# Mutating a two-helix minibinder against NasT

The starting design is a 68-residue minibinder that lays two helices against the response regulator NasT from Faecalicoccus (the target sequence may cover just one domain). All structures and binding effects here are computed, not measured.

Target sequence: MPEALQISVSSAQEAQTYLRQQVFDLCVIQLPLPDEFGIRFARQCATQYPIGVLLLSKKETYDQIAYQVKEDGIFVLGLPCSKEIIYQALRCLHASCLQVQKANLQIQKLRRRIREDRLIYQAKLILIEQYHWSEEKAHHYIEQLSMNSSQKKAAVAQMIVDKSMIET

Starting design: SDEEEEREEERREIRRIFRRAMRDVRELLREAERELEEGPNPDVEALIDMAERRIRILEEREEEAARL

In silico complex, binder last:
């Protein structure tokens, strides 16, 4: 058993209230929930929050539920099931979800950098075409404008691109 | 260019993170496989299957990130 804080709730609506207010590592859902069956809520948790999701179902419905969520990265176990097996599933979720959270942050950083570099390139092309400047001069103009306005080069580039779209 | 080197370094960091995640899941998978040596257990088999699917998802995510 992990030595973590646990909060027990009786409905999907109550669980969402806590999820909006606090950061959790893991979410265990015993199906069915009283206010909805729970698969939609489980998918919502897995996509909306950086949280590992484990569903506990009856053995009779296990195969159907496992098939429904197999591409979502959600774990499913059929009850009755030993505490040791549940703990092992949670260890697996916790380990992989933590690293996926780190990777997602780095992916967002990389996507932002790619978008910013493309934007600066677009702005340079506009300046070169409009003023017949060299690439070097367009580059220095964007740097100068960024410094003089105390804005990032990508923000200045966005303004250049936006102004060109209006004028055309 | 310096910008391309920075992006490539970020790709390598992302790759290392996914590789670490897969290594950690594989270690838990090996623990579960050792439990099966003591006899069949459908719940342990389900855990193994889920861990294997998790690894495939991580591999796909790593490949997607490599194409950025």
């Amino acid at each position: 058993m992990p030595e973590a804080l646990q909060i027990s709730v009786s409905s999907a609506q109550e669980a969402q209230t806590y999820l909006r207010q606090q950061v959790f590592d893991l979410c265990v859902i015993q199906l069915p929930l009283p206010d909805e069956f729970g698969i939609r809520f489980a998918r919502q948790c897995a996509t909306q929050y950086p949280i590992g999701v484990l569903l506990l179902s009856k053995k009779e419905t296990y195969d159907q539920i496992a098939y429904q969520v197999k591409e979502d990265g959600i774990f499913v176990l059929g009850l009755p099931c030993s505490k040791e097996i549940i703990y092992q599933a949670l260890r697996c979720l916790h380990a992989s979800c933590l690293q996926v959270q780190k990777a997602n942050l780095q992916i967002q950083k990389l996507r932002r950098r790619i978008r910013e570099d493309r934007l600066i390139y677009q702005a340079k092309l506009i300046l070169i075409e409009q003023y017949h400047w060299s690439e070097e001069k367009a580059h220095h103009y964007i740097e100068q404008l960024s410094m003089n306005s105390s804005q990032k080069k990508a923000a200045v580039a966005q303004m250049i691109v936006d102004k060109s779209m209006i004028e055309t | 260019s310096d910008e391309e080197e920075e992006r490539e370094e970020e790709r390598r960091e992302i790759r290392r993170i996914f590789r670490r995640a897969m290594r950690d899941v594989r270690e838990l998978l090996r623990e579960a496989e050792r439990e099966l040596e003591e006899g069949p257990n459908p719940d342990v088999e389900a855990l193994i299957d889920m861990a294997e699917r998790r690894i495939r998802i991580l591999e796909e995510r790593e490949e997607e990130a490599a194409r950025l």

The binder's first helix follows a long target helix. Binder E6 and E10 form salt bridges with target R113, and binder R7 pairs with target D117. Further along, binder I14, I17 and F18 cover the target from Q99 to L110. On the second helix, binder L47 meets target Q88 and A89, while binder M50 rests on the target strand from F75 to L77.

## L to F at position 28, E to R at position 60

Two mutations go in together, and the predicted outcome for binding is an improvement. In the first helix, L28 lay against target R91 and C92, whereas F28 covers Q88 and C92, plausibly helped by its broad ring. In the second, R60 only grazes target E71, and E60 had no stable partner. Neither mutation can be credited separately, and both enter the working design.

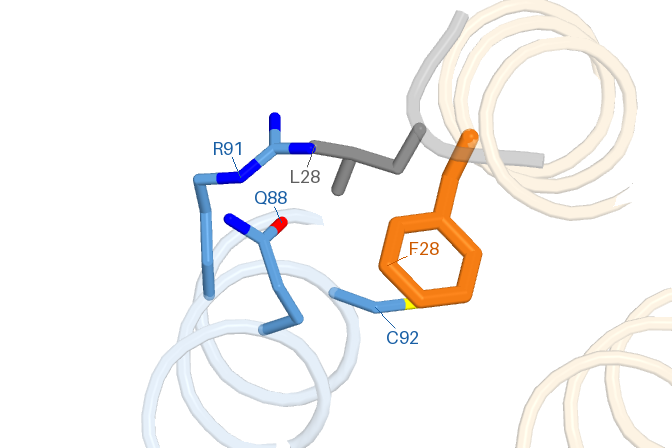
L to F at position 28 near target Q88, R91 and C92, with the old side chain gray, the new one orange and target residues blue. Here and below, any dashes link polar atoms that lie close in one sampled model; the text follows the consensus of the predictions, so the two can differ.

## E to D at position 3, M to I at position 50

Carrying this pair, the binder is predicted to be weaker than the working design. E3 rested against target D117, and D3 puts its negative charge close to that carboxylate. I50 keeps methionine's contacts with target F75 and L77 but loses V76. Repulsion, a poorer fit for the branched side chain, or both could be responsible. The pair is dropped.

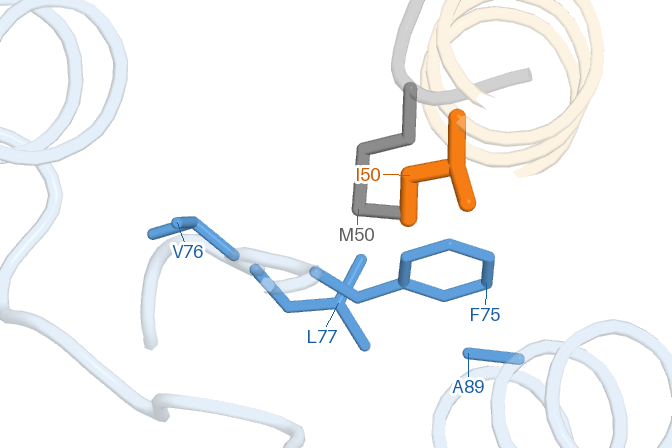
M to I at position 50, with target F75, V76, L77 and A89.

## A to H at position 21

The computed effect of histidine here is strongly unfavorable for binding. A21 sits on the first helix against target Q99. The variant cannot be placed reliably, so crowding by the larger ring is only a guess. Alanine stays.

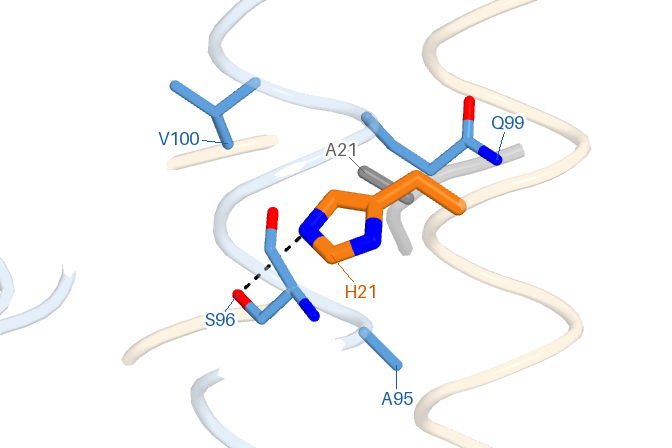
A to H at position 21, with target A95, S96, Q99 and V100.

## E to N at position 3, R to T at position 61

Against the working design, this variant is modelled as much weaker. N3 touches target D117 just as glutamate did. On the second helix, R61 hydrogen-bonded to target N104, while the short T61 finds no lasting contact. That makes position 61 the likelier cause, though this pair cannot prove it. Neither is kept.

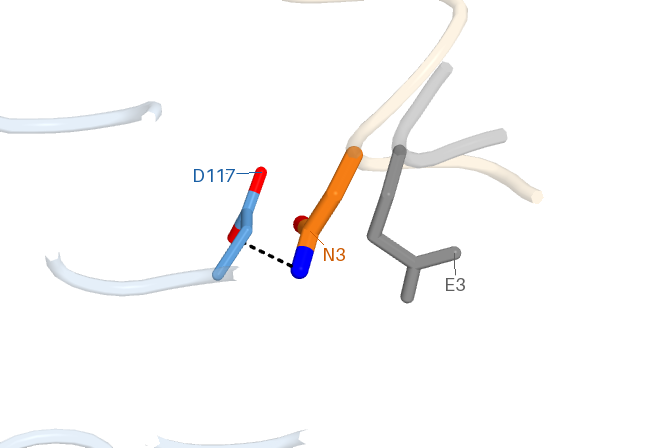
E to N at position 3, beside target D117.

## R to F at position 7, I to F at position 14

Judged against the working design, two phenylalanines give greatly diminished predicted binding. R7 lay along target L110, R113 and I114 and paired with D117, while I14 fitted among target Q106, I107 and L110. No trustworthy bound structure emerges for the variant, so lost charge and excess bulk remain conjectures. Both are discarded.

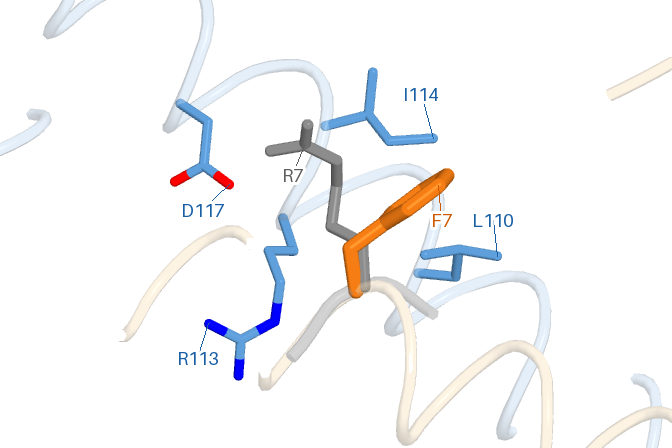
R to F at position 7, with the variant laid onto the earlier design's pose near target L110, R113, I114 and D117.

## R to N at position 7, E to D at position 31

Two side chains are shortened, and the expected outcome is a decline in binding. N7 still touches target L110 and hydrogen-bonds to R113, but gives up I114 and the D117 salt bridge. D31 loses glutamate's salt bridge to target R91. Either missing charge pair could matter, and the working design stands.

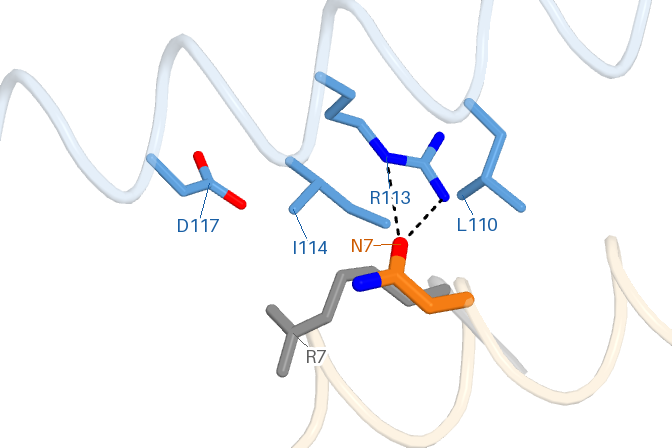
R to N at position 7, with target L110, R113, I114 and D117.

## R to V at position 61

With this one mutation, the binder is predicted to be far weaker than the working design. The hydrogen bond to target N104 disappears, and V61 only brushes N104 and I107. Elsewhere, binder E10 loses target L110 and binder V25 loses target C92. Like threonine, valine is short, uncharged and beta-branched, which may suit neither this surface nor the binder's helix. Arginine stays.

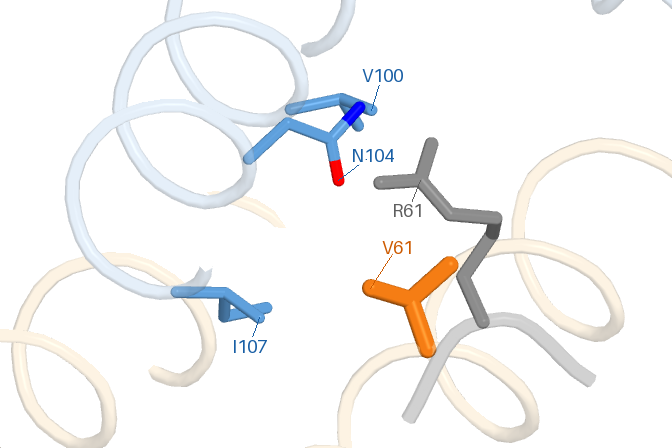
R to V at position 61, with target V100, N104 and I107.

## E to M at position 3

The modelled effect of methionine here is neutral for binding. M3 leans on target D117 as E3 did, suggesting that this spot near the binder's N-terminus does not need a charge. The mutation is not adopted.

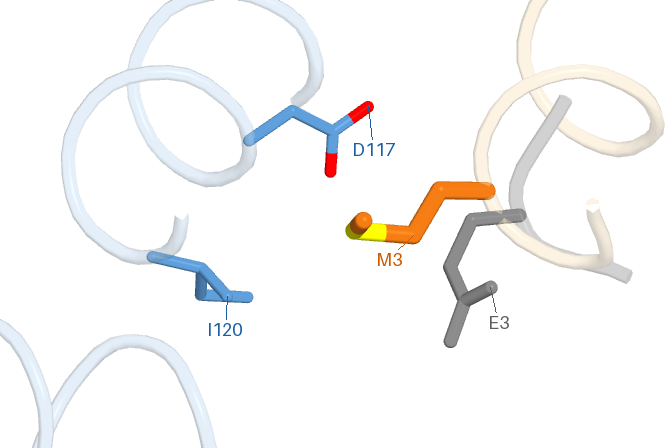
E to M at position 3, with target D117 and I120.

## E to Y at position 6

Compared with the working design, the tyrosine variant has much weaker computed binding. Y6 lies against target R113 but cannot replace glutamate's salt bridge to it. Binder E13 also loses target Q106, and binder A65 loses target I107. The charge pair may help seat the whole binder, and E6 is retained.

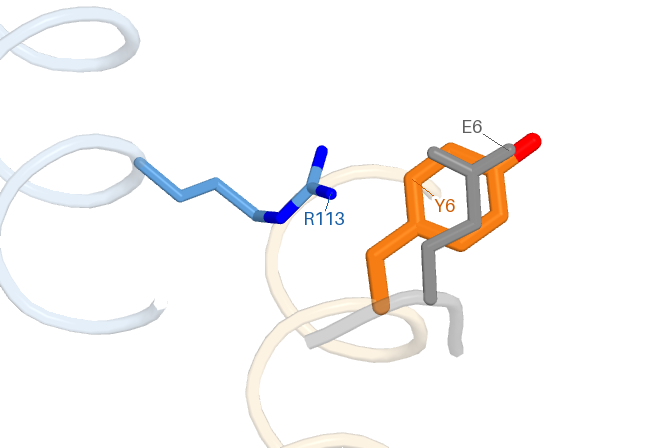
E to Y at position 6, beside target R113.

## I to Y at position 57

Relative to the working design, this tyrosine confers improved predicted binding. On the second helix, I57 merely skimmed the target loop from K70 to G73. Y57 settles against target E71, D72 and G73, probably because its longer, polar-tipped ring can span the gap to a polar loop.

Binder D43 gains a hydrogen bond to the target S82 backbone while losing its salt bridge to target K59, and binder D49 gains a hydrogen bond to target Y62. Y57 joins F28 and R60 in the working design.

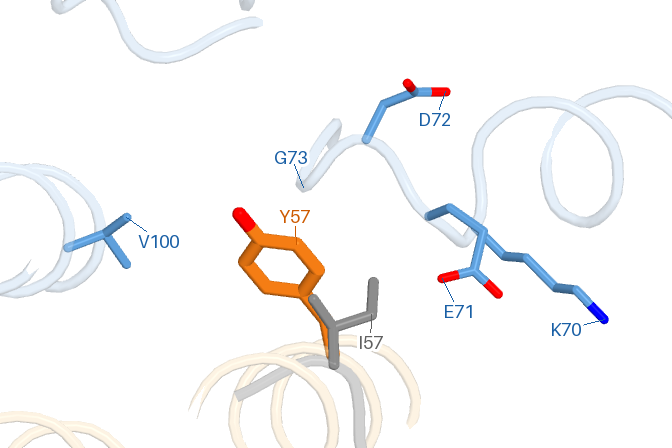
I to Y at position 57, with target K70, E71, D72, G73 and V100.

## R to P at position 11, D to L at position 49

These two mutations leave predicted binding essentially unchanged. R11 was only in glancing contact with target L110 and I114, and P11 sits against L110. L49 gives up the hydrogen bond to target Y62. Proline usually strains a helix, and the contacts do not explain why it is tolerated here. Neither is carried forward.

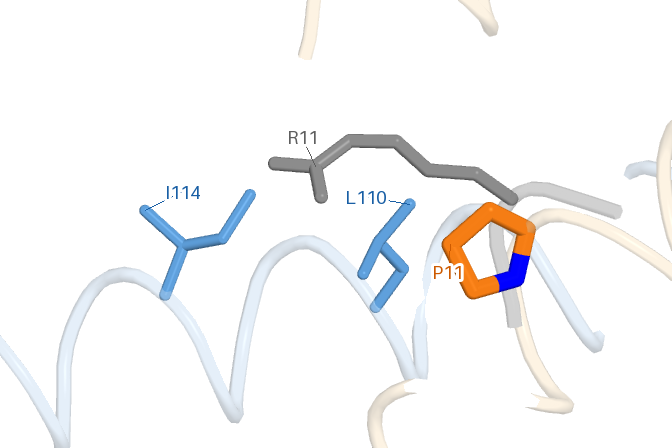
R to P at position 11, with target L110 and I114.

## E to G at position 10, R to V at position 54

Carrying both, the binder is expected to bind about as well as the working design. G10 loses the salt bridge to target R113. V54 keeps target F75 but drops arginine's hydrogen bonds to S96 and the G73 backbone. New contacts, including binder M50 with target L93 and binder R53 with target Y62, may compensate. The pair is left out.

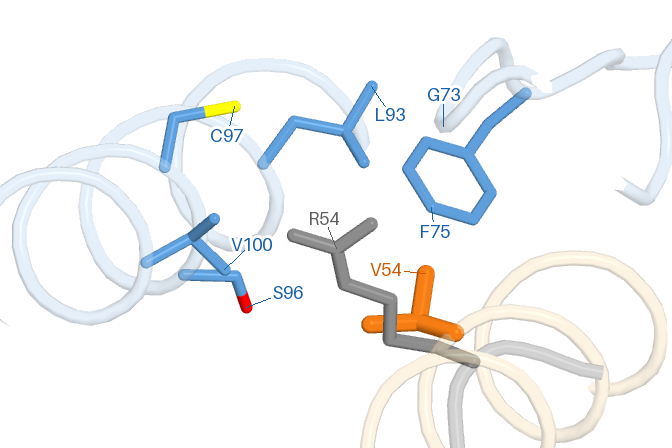
R to V at position 54, with target G73, F75, L93 and S96 among the residues drawn.

## E to Q at position 10, R to H at position 60

The pair's computed effect on binding is neutral. Q10 trades the salt bridge with target R113 for a hydrogen bond to the Q106 backbone and contact with K109 and L110. H60 loses the salt bridge that R60 now makes with target E71. Neither bridge looks indispensable, though gains could mask losses. The working design is unchanged.

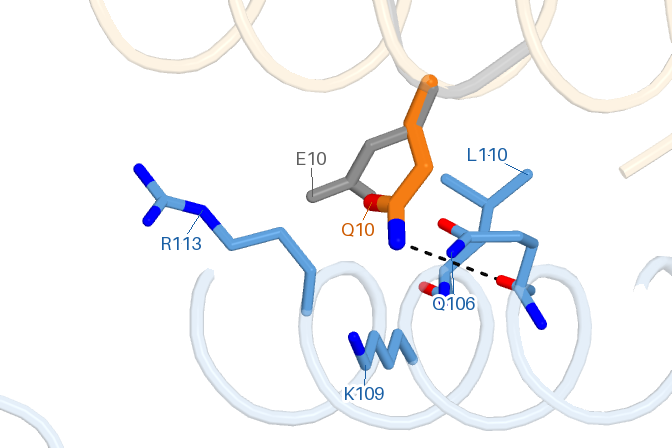
E to Q at position 10, with target Q106, K109, L110 and R113.

## I to V at position 17, F to L at position 18

Next to the working design, this variant is predicted to be far weaker. V17 keeps the same target partners, Q99, K102 and A103, while L18 holds A103 but no longer reaches I107. Trimming two adjacent hydrophobic side chains probably loosens the middle of the interface, despite a new salt bridge from binder E13 to target K102. Both are rejected.

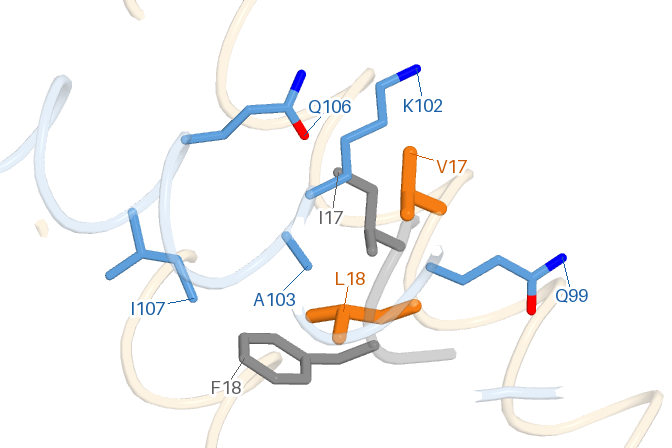
I to V at position 17 and F to L at position 18, with target Q99, K102, A103, Q106 and I107.

## F to I at position 18, D to Y at position 43

Judged against the working design, these mutations sharply diminish modelled binding. I18, like leucine, keeps target A103 and loses I107. Y43 retains contact with target C81 and I85 but lacks aspartate's hydrogen bond to the S82 backbone. The recurring loss of I107 points toward F18, although neither variant isolates it. The pair is dropped.

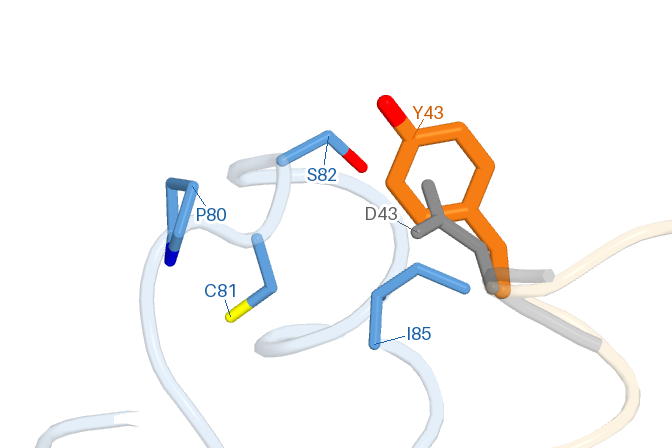
D to Y at position 43, with target P80, C81, S82 and I85.

## A to W at position 32

Tryptophan goes in late in the first helix, and the predicted outcome is no real change in binding. A32 had no consistent contact, whereas W32 covers target Q88 and C92. Binder F28 shifts from target Q88 to R91, so the new ring may mostly take over surface already in use. Alanine stays.

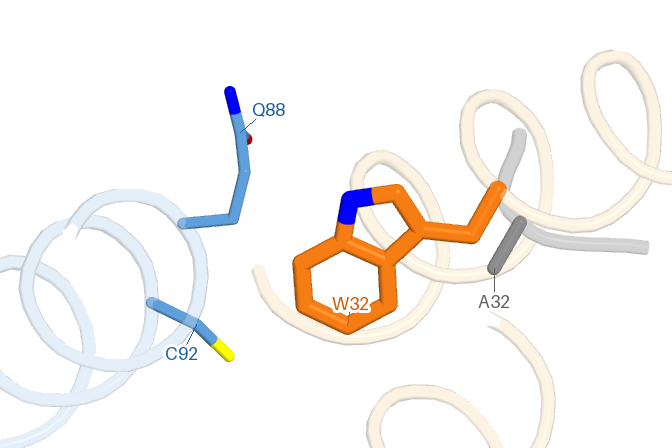
A to W at position 32, with target Q88 and C92.

## R to E at position 20

With this charge reversal, the binder is expected to be about as strong as the working design. Both side chains only graze target Q99, which suggests a peripheral position where charge counts for little. R20 is retained.

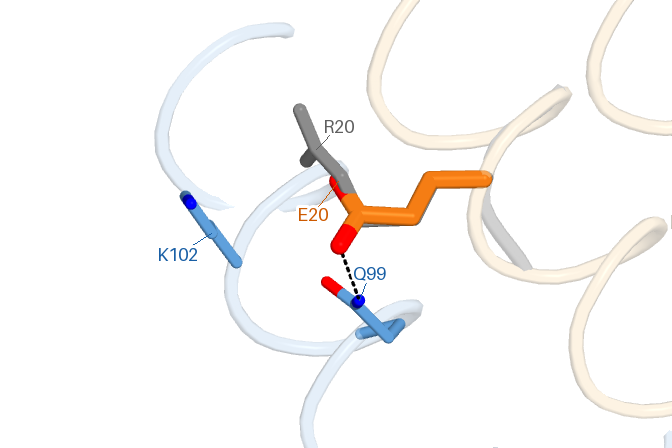
R to E at position 20, with target Q99 and K102.

## R to P at position 7, I to A at position 17

The predicted effect of this pair is heavily unfavorable. P7 loses the salt bridge, makes only faint contact with target L110 and D117, and may distort the helix. A17 holds target A103 but lets go of Q99 and K102. Either mutation could account for the drop, and neither is kept.

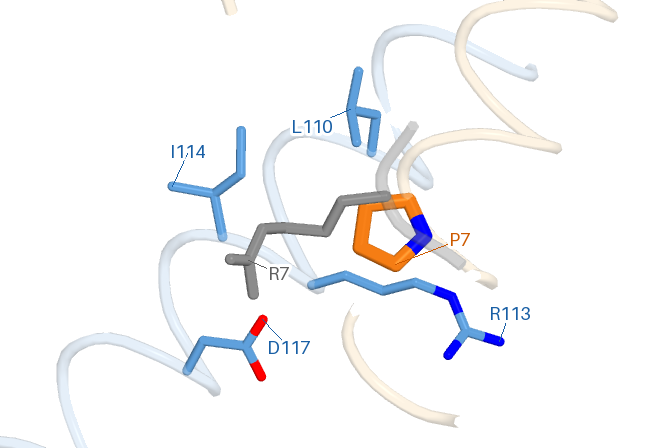
R to P at position 7, with target L110, R113, I114 and D117.

## E to M at position 10, R to K at position 61

Set against the working design, this variant is roughly equivalent in computed binding. M10 replaces a salt bridge with nonpolar contact along target K109, L110 and R113. K61 loses the hydrogen bond to target N104 and gains no regular partner, so that bond alone may not explain the valine and threonine results. A long, positive, helix-friendly side chain may suffice, or M10 may offset a loss. The pair is not adopted.

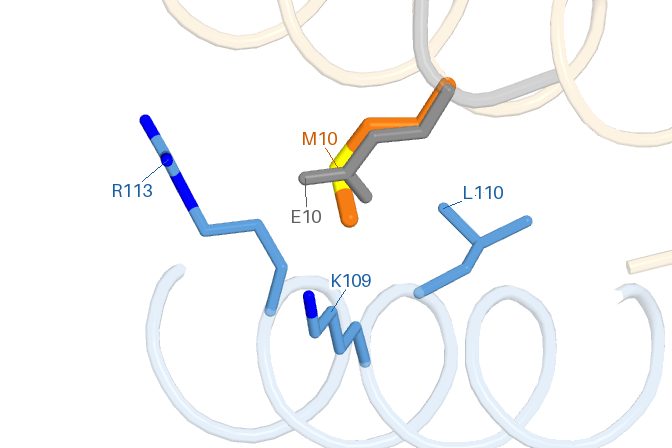
E to M at position 10, with target K109, L110 and R113.

## The final design and what NasT wants

The best design carries L to F at position 28, I to Y at position 57 and E to R at position 60. It is predicted to bind far better than the start, with a confidently modelled interface.

Final design: SDEEEEREEERREIRRIFRRAMRDVREFLREAERELEEGPNPDVEALIDMAERRIRYLERREEEAARL

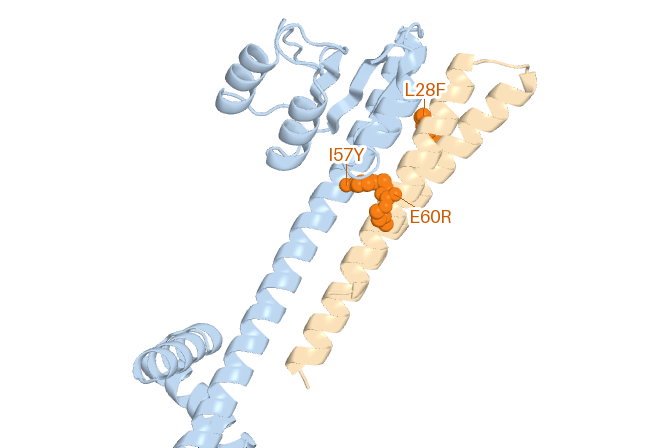
The final complex, with the target pale blue, the binder pale orange and side chains that differ from the start as orange spheres.

On the binder's first helix, the predictions favor an acidic E6 facing target R113 and a long, basic R7 reaching target D117. They also favor keeping the hydrophobic I14, I17 and F18 over the target surface around A103 and I107, and a small residue at position 21. The evidence for positions 6 and 21 comes from single mutations, and the rest from pairs.

On the second helix, they favor tyrosine at position 57 against the target's E71 to G73 loop, a long basic residue at 61 and, less certainly, a flexible methionine at 50. Binder F28 by target Q88 and C92 and binder R60 by target E71 are supported as a pair.

Binder positions 10, 20 and 32 look permissive. The predictions argue against putting histidine at 21, swapping the acid at 6 for an aromatic ring, giving up R7, shrinking 17 and 18, or placing a short beta-branched residue at 61.